Engineer: An arginine on a strand stands out on this face of our target, a GrpB family protein from Halobacteria. The binder is a nanobody, numbered sequentially along its chain.

The target is: MVGLERGTVELEPYNDEWQRAFETEAERVRSALGDRIVALEHVGSTAIEGLAAKPIIDMLLVVESLPDEQRHRWIDRLEDLDYTFRLNDPVADRLFFAKGPERERTHYLSATERGSDTHVEQRLFRDYLRQHPTEAAAYEQLKRELASRYPDDRDAYTERKSQFVQRILQDAKAEWIDLADGG

The starting nanobody is: EVQLVESGGGVVQPGGSLRLSCAASGFTISGYHLYWYRQAAGIERELIASILDDGEIGYVDSVKGRFTISRDNSENTMYLQMNSLRAEDTGLYYCTAFLLNGRLKRGGKRRYWGQGTLVTVSS

Co-folded model of the target and the binder:
């Protein structure tokens, strides 16, 4: 098999500096937003030790309430922290932001309510992969294969990746139930 | 003297079209994120469309497919083409410009707001 280079996503080996990059930005966000924050967590692939990933820090900002009439205030607050609100976001229960220029994205931030699907599932996905290194390696390999196989077919890339994510979430939920019953 | 000025508002029948303009003076829109907000009576203003400095465009669901945002840096102007207008589109339309990480000129601001232009969709 030769010639699978085109259209690849550039993954970097796991870098211990990613945790420090999260903590540096988290301090900045906490200092600005104060007690408005319920939780601020490192999520996504850079939060999983040993997992190769795009060097972009995914942040989960959890707030107590995010009703529609308050959205503009949250957008303003995060734009003051140099985030860009991404209006074309298909996920309904979050506000999604990017930080950094297009060719050098440094952070993504999802702002969501306590107990939302985004809140619960981002944590479950991260925690499950942290505790299941074989599945983390399978996810890394899948992303490399999908980027190589479907360089110009984003729909196929997204569908196949989503199927893996949904299986992991199902497994994470089942494991959580078993632990509670055994407990 | 730095300002954004909206124009093109007016009264239109349902199903009609309007084109709003947002002209900048005293600064160049290159490098700015540009946005349209609207405010209906009794409601806080809402973001409805964006065109970022890198050209990325976004819309809220209620206007997607009917409204088109664009920018013309040579005319220093942003536009909002509004088609298939509905009664619920009635409101005061504001443009705003936000400079994220660029060099701020002396006496300039990171964010500018226009004063708004009124759109009335009435049968």
């Amino acid at each position: 098999m030769v010639g699978l280079e085109r259209g690849t996503v550039e993954l970097e080996p796991y870098n211990d500096e990613w945790q420090r990059a999260f903590e540096t930005e988290a301090e900045r966000v906490r200092s600005a937003l104060g007690d408005r924050i319920v939780a601020l967590e490192h999520v996504g692939s850079t939060a999983i030790e040993g997992l190769a990933a795009k060097p972009i820090i995914d942040m989960l900002l959890v707030v107590e309430s995010l009703p529609d009439e308050q959205r503009h205030r949250w957008i303003d607050r995060l734009e003051d922290l140099d985030y860009t609100f991404r209006l074309n976001d298909p996920v309904a229960d979050r506000l999604f932001f990017a930080k950094g220029p297009e060719r050098e994205r440094t952070h993504y931030l999802s702002a969501t309510e306590r107990g939302s699907d985004t809140h619960v599932e981002q944590r479950l996905f991260r925690d499950y992969l942290r505790q299941h290194p074989t599945e983390a390696a399978a996810y890394e390999q899948l992303k490399r294969e999908l980027a190589s196989r479907y360089p110009d077919d984003r729909d196929a890339y997204t569908e196949r990746k989503s199927q893996f994510v949904q299986r992991i979430l199902q497994d994470a939920k089942a494991e959580w139930i078993d632990l509670a019953d055994g407990g | 003297e730095v300002q954004l000025v909206e124009s093109g508002g007016g009264v239109v029948q349902p199903g009609g079209s309007l084109r709003l303009s947002c002209a900048a003076s005293g600064f160049t829109i290159s490098g700015y994120h540009l946005y349209w907000y609207r405010q209906a009576a009794g409601i806080e203003r809402e973001l409805i469309a964006s065109i970022l400095d890198d050209g990325e465009i976004g819309y809220v669901d209620s206007v997607k497919g009917r409204f088109t945002i664009s920018r013309d840096n040579s005319e220093n102007t942003m536009y909002l083409q509004m088609n298939s207008l509905r009664a619920e589109d009635t409101g005061l339309y504001y443009c705003t410009a936000f400079l994220l990480n660029g060099r701020l000129k002396r006496g300039g601001k990171r964010r500018y707001w226009g004063q708004g232009t009124l759109v009335t969709v009435s049968s």

Analyst: All structures and binding outcomes here come from computational prediction, not measurement. Each variant mutates the current lead, initially the starting nanobody, and is compared with it.

Engineer: What does L52→A + R110→M do?

Analyst: It is predicted to diminish binding. It trims a CDR2 side chain and removes a CDR3 charge, but neither design docks convincingly, so contacts cannot explain the loss.

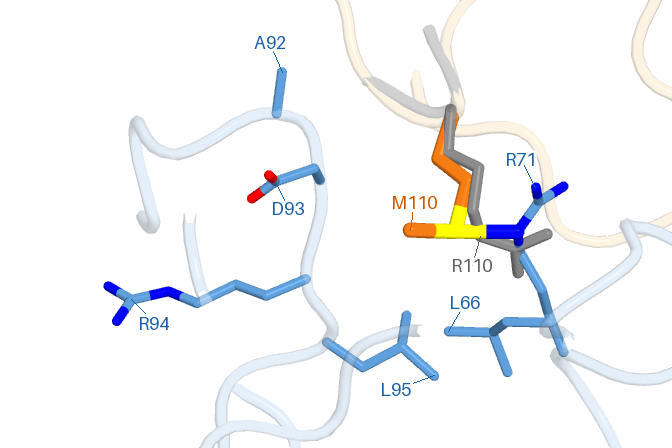
R110→M near target R71, D93 and R94, with the old binder overlaid on the new pose (old side chain gray, new orange, target blue). These views use one predicted model apiece and draw its polar contacts as dashes; the discussion ignores those that don't recur across predictions.

Engineer: And E56→D + R111→K?

Analyst: The modelled interaction gets stronger, making this the current lead. A defined pose appears: D56 in CDR2 forms salt bridges with target R6 and R86 and hydrogen-bonds to target N88, while K111 in CDR3 pairs with target E79. Both mutations keep their charge on a smaller side chain, so fit may matter, though neither is isolated.

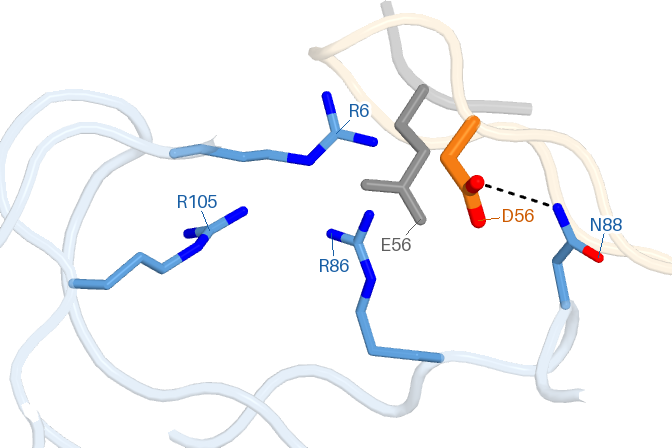
E56→D beside target R6, R86, N88 and R105.

Engineer: How about L52→P + Y59→F?

Analyst: Predicted binding diminishes sharply, leaving no reliable pose. In the lead, L52 rests against target T84 and R86, and Y59 grazes target L87. Proline may distort CDR2, although the lost tyrosine hydroxyl could contribute.

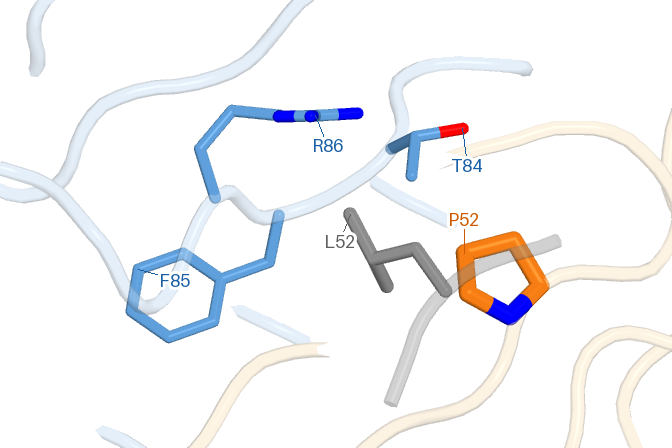
L52→P beside target T84, F85 and R86.

Engineer: What happens with L52→W + G58→N?

Analyst: The modelled interaction gets much weaker, and placement becomes uncertain. The lead's G58 lightly touches target L87 and N88, so enlarging both CDR2 residues plausibly crowds the target's strand and adjoining loop.

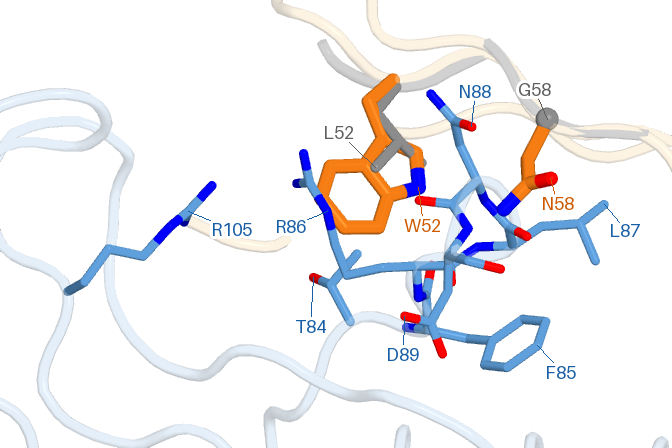
L52→W + G58→N overlaid on the earlier pose, near target T84, R86 and N88.

Engineer: What about D56→E + N101→R?

Analyst: Predicted binding is essentially unchanged, so the lead stays. E56 keeps both salt bridges but loses the hydrogen bond to target N88, and binder D54 stops leaning on target R6. In CDR3, position 101 trades contacts with target G100 and P101 for a salt bridge to target D82 and backbone hydrogen bonds involving target D80 and D82. Gains and losses may cancel.

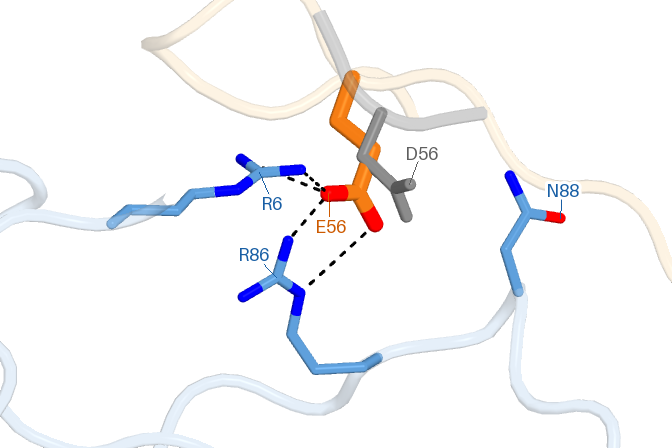
D56→E beside target R6, R86 and N88.

Engineer: And L52→I + G58→S?

Analyst: This is predicted to diminish binding greatly, with no dependable pose. Isoleucine is hydrophobic like leucine but branches nearer the backbone, and serine takes more room than glycine. Either could spoil a close fit along target T84 to N88.

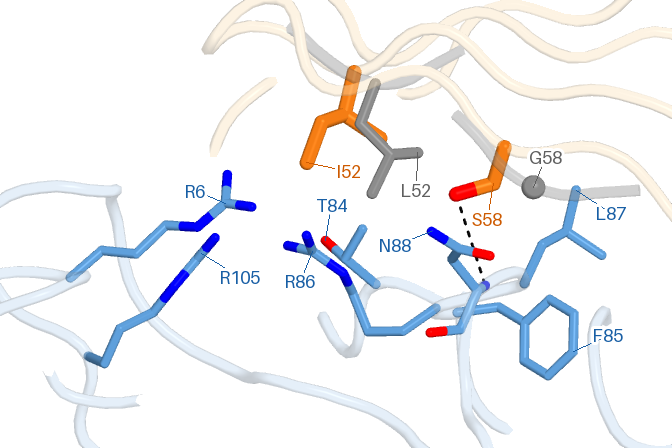
L52→I + G58→S near target T84, R86, L87 and N88.

Engineer: How does H33→Y + L52→E fare?

Analyst: The modelled interaction gets far weaker, and the nanobody has no clear position. In the lead, H33 of CDR1 lies against target T84 and hydrogen-bonds to it. Tyrosine may be too bulky there, while glutamate puts a charge where leucine offers nonpolar packing.

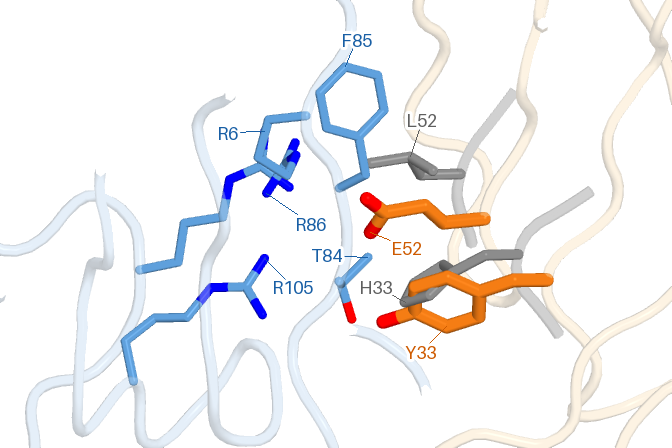
H33→Y + L52→E near target T84, F85 and R86.

Engineer: What comes of D56→E + Y59→T?

Analyst: Binding is predicted to diminish. E56 still pairs with target R6 and R86 but loses its packing against R86 and its bond to target N88, while T59 only brushes the target. Binder Y37 gains contact with target H72, but binder D54 loses its packing against target R6 and its salt bridges to target R86 and R105. Those bridges survive in the other D56→E variant, so glutamate alone may not be responsible.

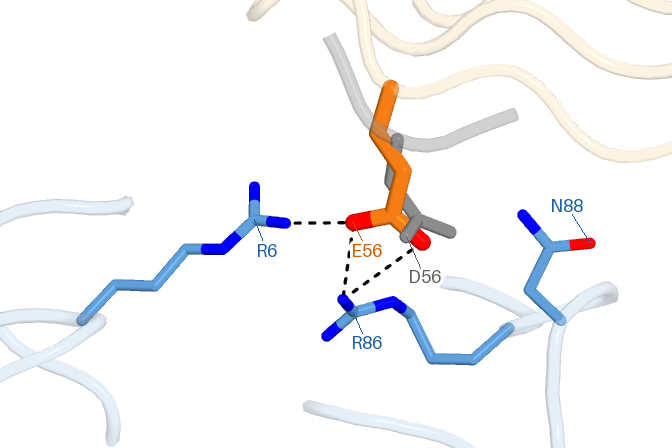
D56→E with target R6, R86 and N88.

Engineer: And D56→H + F98→H?

Analyst: A large drop in binding is predicted, with no settled pose. Histidine, mostly neutral, is a poor substitute for an aspartate paired with two arginines. The second histidine may also disturb CDR3, where F98 rests on target E79.

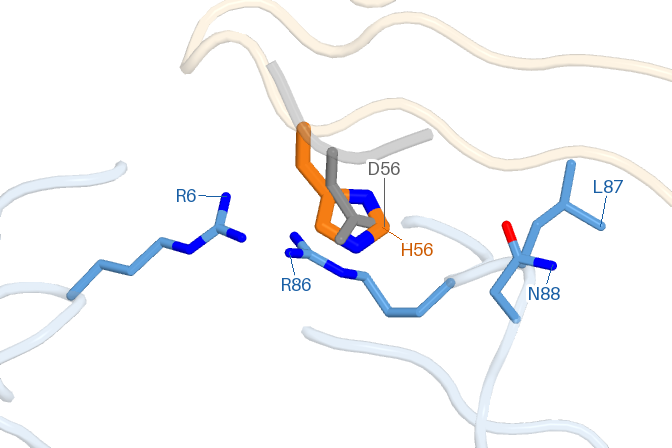
D56→H near target R6, R86, L87 and N88.

Engineer: What does D54→Y + G58→I give?

Analyst: A much weaker modelled interaction, without a trustworthy pose. The lead's D54, in CDR2, forms salt bridges with three target arginines: R6, R86 and R105. Tyrosine removes that charge, and isoleucine adds bulk near target L87 and N88. Either could explain the loss.

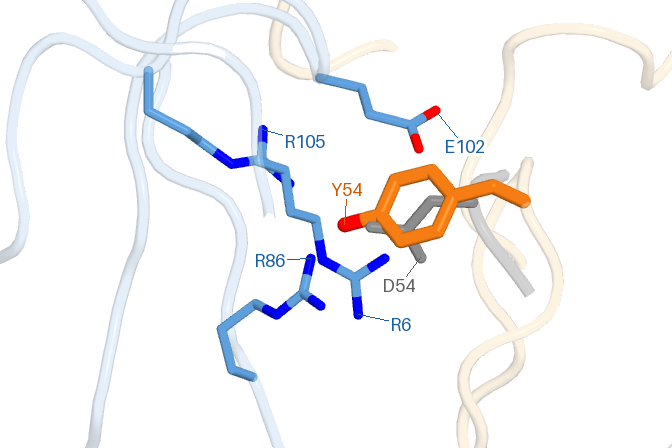
D54→Y overlaid on the earlier pose, near target R6, R86, E102 and R105.

Engineer: How about G58→K + F98→L?

Analyst: Predicted binding falls steeply, and docking becomes unreliable. Lysine brings a long, positive side chain toward an arginine-rich region, while leucine removes the flat ring lying against target E79. Their effects cannot be separated.

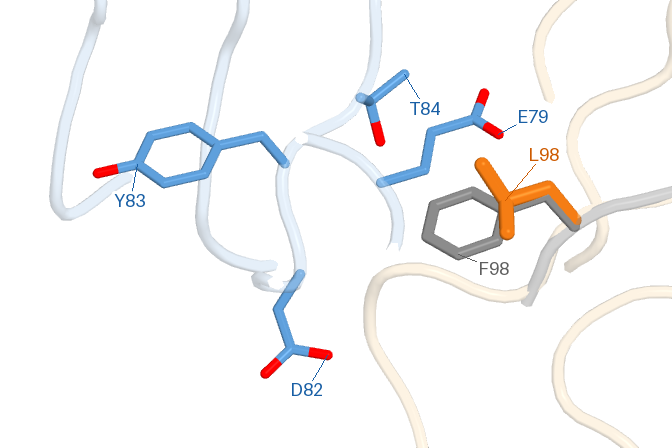
F98→L overlaid on the earlier pose, near target E79, D82, Y83 and T84.

Engineer: And L100→P + G102→R?

Analyst: This CDR3 pair is predicted to boost binding and is carried into the current lead. Binder L100 lies against target D82, Y83 and T84, whereas proline only skims T84. However, R102 forms a salt bridge with target D82 where glycine has no lasting contact, and framework V60 settles against target L87. These additions may outweigh the lost packing, or proline may help shape the loop.

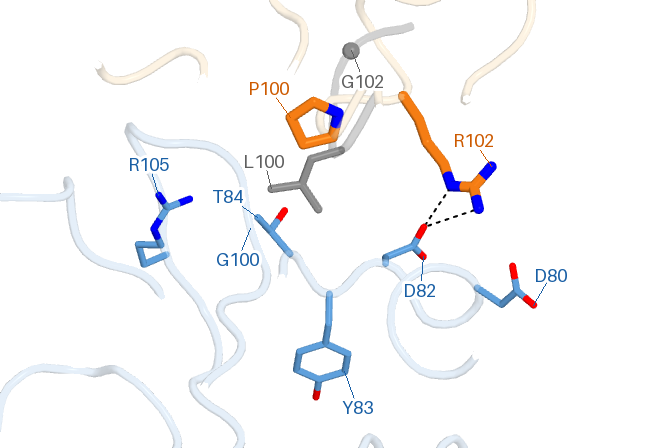
L100→P + G102→R near target D82, Y83 and T84.

Engineer: What about H33→N + G108→E?

Analyst: The modelled interaction gets stronger, and this becomes the current lead. N33 keeps the hydrogen bond to target T84 without histidine's packing, while position 108 in CDR3 makes no consistent contact before or after. Elsewhere, binder R45 gains a salt bridge to target D76, binder L47 meets target I75, and binder N101 bonds to the backbone of target G100, although binder R102 loses its bridge. The benefit seems indirect, perhaps a small shift in seating.

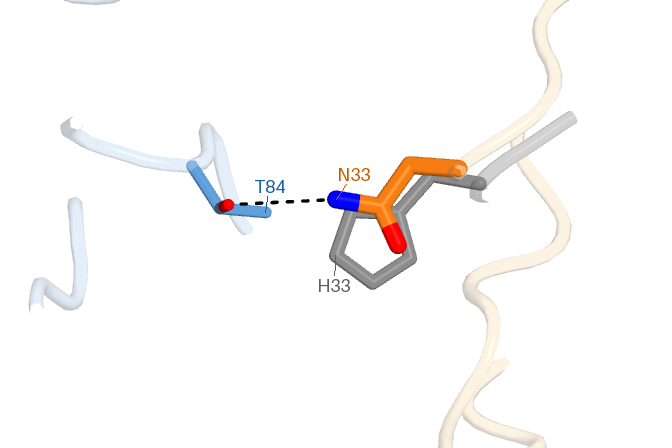
H33→N beside target T84.

Engineer: What happens with I57→S + G58→S?

Analyst: Binding is predicted to diminish severely, leaving the pose unresolved. In CDR2, I57 hydrogen-bonds to target N88 through its backbone. Serine could do that too, so altered backbone shape or crowding is a likelier cause. Every variant replacing G58 fares badly, though always alongside another mutation.

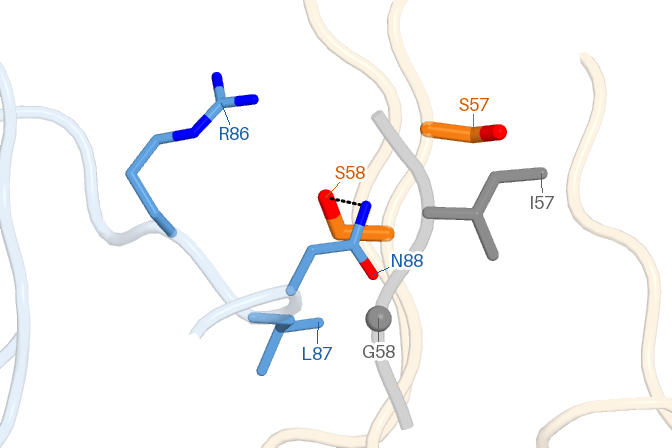
I57→S + G58→S beside target R86, L87 and N88.

Engineer: And D54→N + Y59→N?

Analyst: The modelled interaction gets far weaker. N54 touches and hydrogen-bonds to target E102 instead of bridging the three arginines, and binder D56 loses its packing against target R86 and its bond to target N88. Position 59 remains peripheral. Since asparagine is about the size of aspartate, the missing charge is the likeliest cause, though it is not isolated.

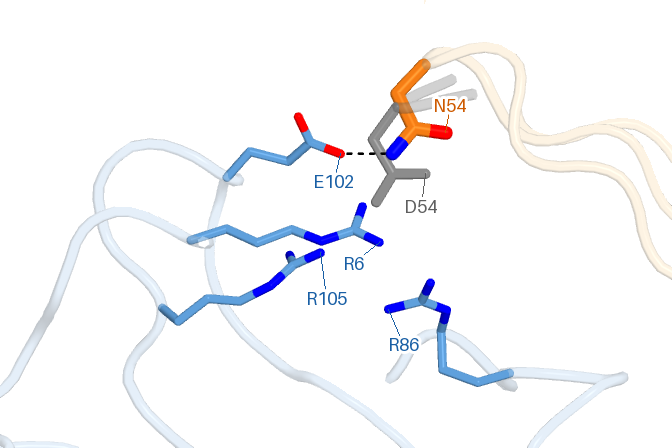
D54→N near target R6, R86, E102 and R105.

Engineer: How does D56→S + I57→V do?

Analyst: It is predicted to diminish binding. Serine offers target R86 a hydrogen bond in place of a salt bridge, and neither mutated position still bonds to target N88. Binder V60 also loses its packing against target L87. A new hydrogen bond from binder Y35 to target E79 apparently cannot compensate.

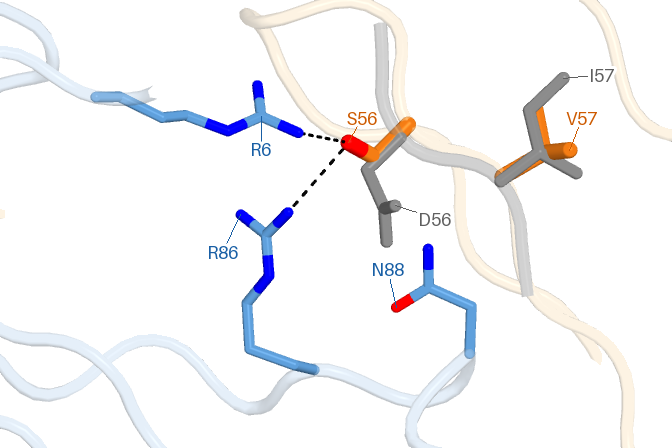
D56→S + I57→V beside target R6, R86 and N88.

Engineer: And L52→W + D56→N?

Analyst: The modelled interaction weakens greatly, and no convincing pose emerges. Both original residues contact target R86. Tryptophan may crowd it, while asparagine cannot balance its charge.

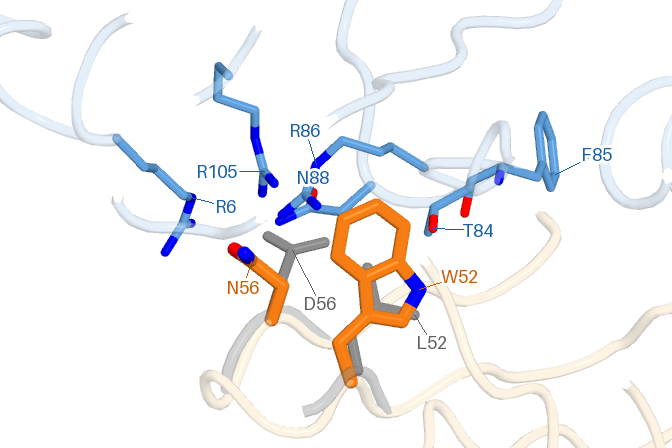
L52→W + D56→N overlaid on the earlier pose, near target T84, R86 and N88.

Engineer: Which design comes out best overall?

Analyst: The one carrying H33→N + E56→D + L100→P + G102→R + G108→E + R111→K. Its interface is confidently modelled, and its predicted binding is far stronger than the starting nanobody's.

Its sequence is: EVQLVESGGGVVQPGGSLRLSCAASGFTISGYNLYWYRQAAGIERELIASILDDGDIGYVDSVKGRFTISRDNSENTMYLQMNSLRAEDTGLYYCTAFLPNRRLKRGEKRKYWGQGTLVTVSS

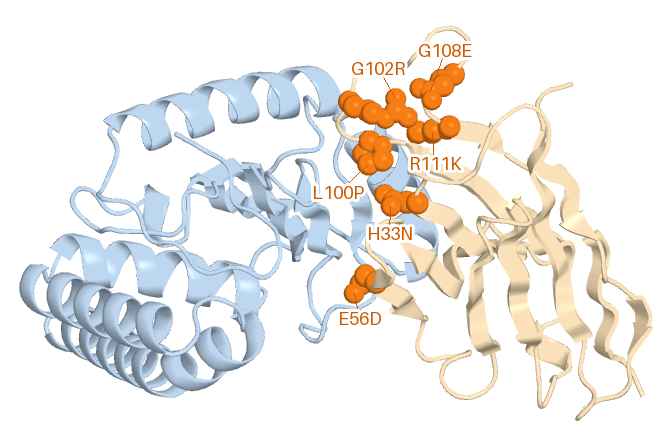
The final complex, with the target pale blue, the binder pale orange and side chains that differ from the start as orange spheres.

Engineer: So what does this target want from a binder?

Analyst: The predictions favor matching two oppositely charged patches. On the basic side, binder D54 engages target R6, R86 and R105, while binder D56 holds target R86 and N88. On the acidic side, binder K111 pairs with target E79 and D80, and framework R45 with target D76. Framework E44 adds contacts with target H72 and R73.

Between those patches, they favor moderately sized hydrophobic side chains: binder L52 against target T84 and R86, binder L47 against target I75, F85 and L87, and binder V60 against target L87. The ring of binder F98 covers target E79. Hydrogen bonds from the binder's N33, N101 and I57 backbone reach target T84, G100 and N88, respectively.

They disfavor removing the negative charge at binder position 54 or 56, replacing L52 or F98, or adding a side chain at G58. Because the mutations come in pairs, these cautions are inferences from recurring patterns.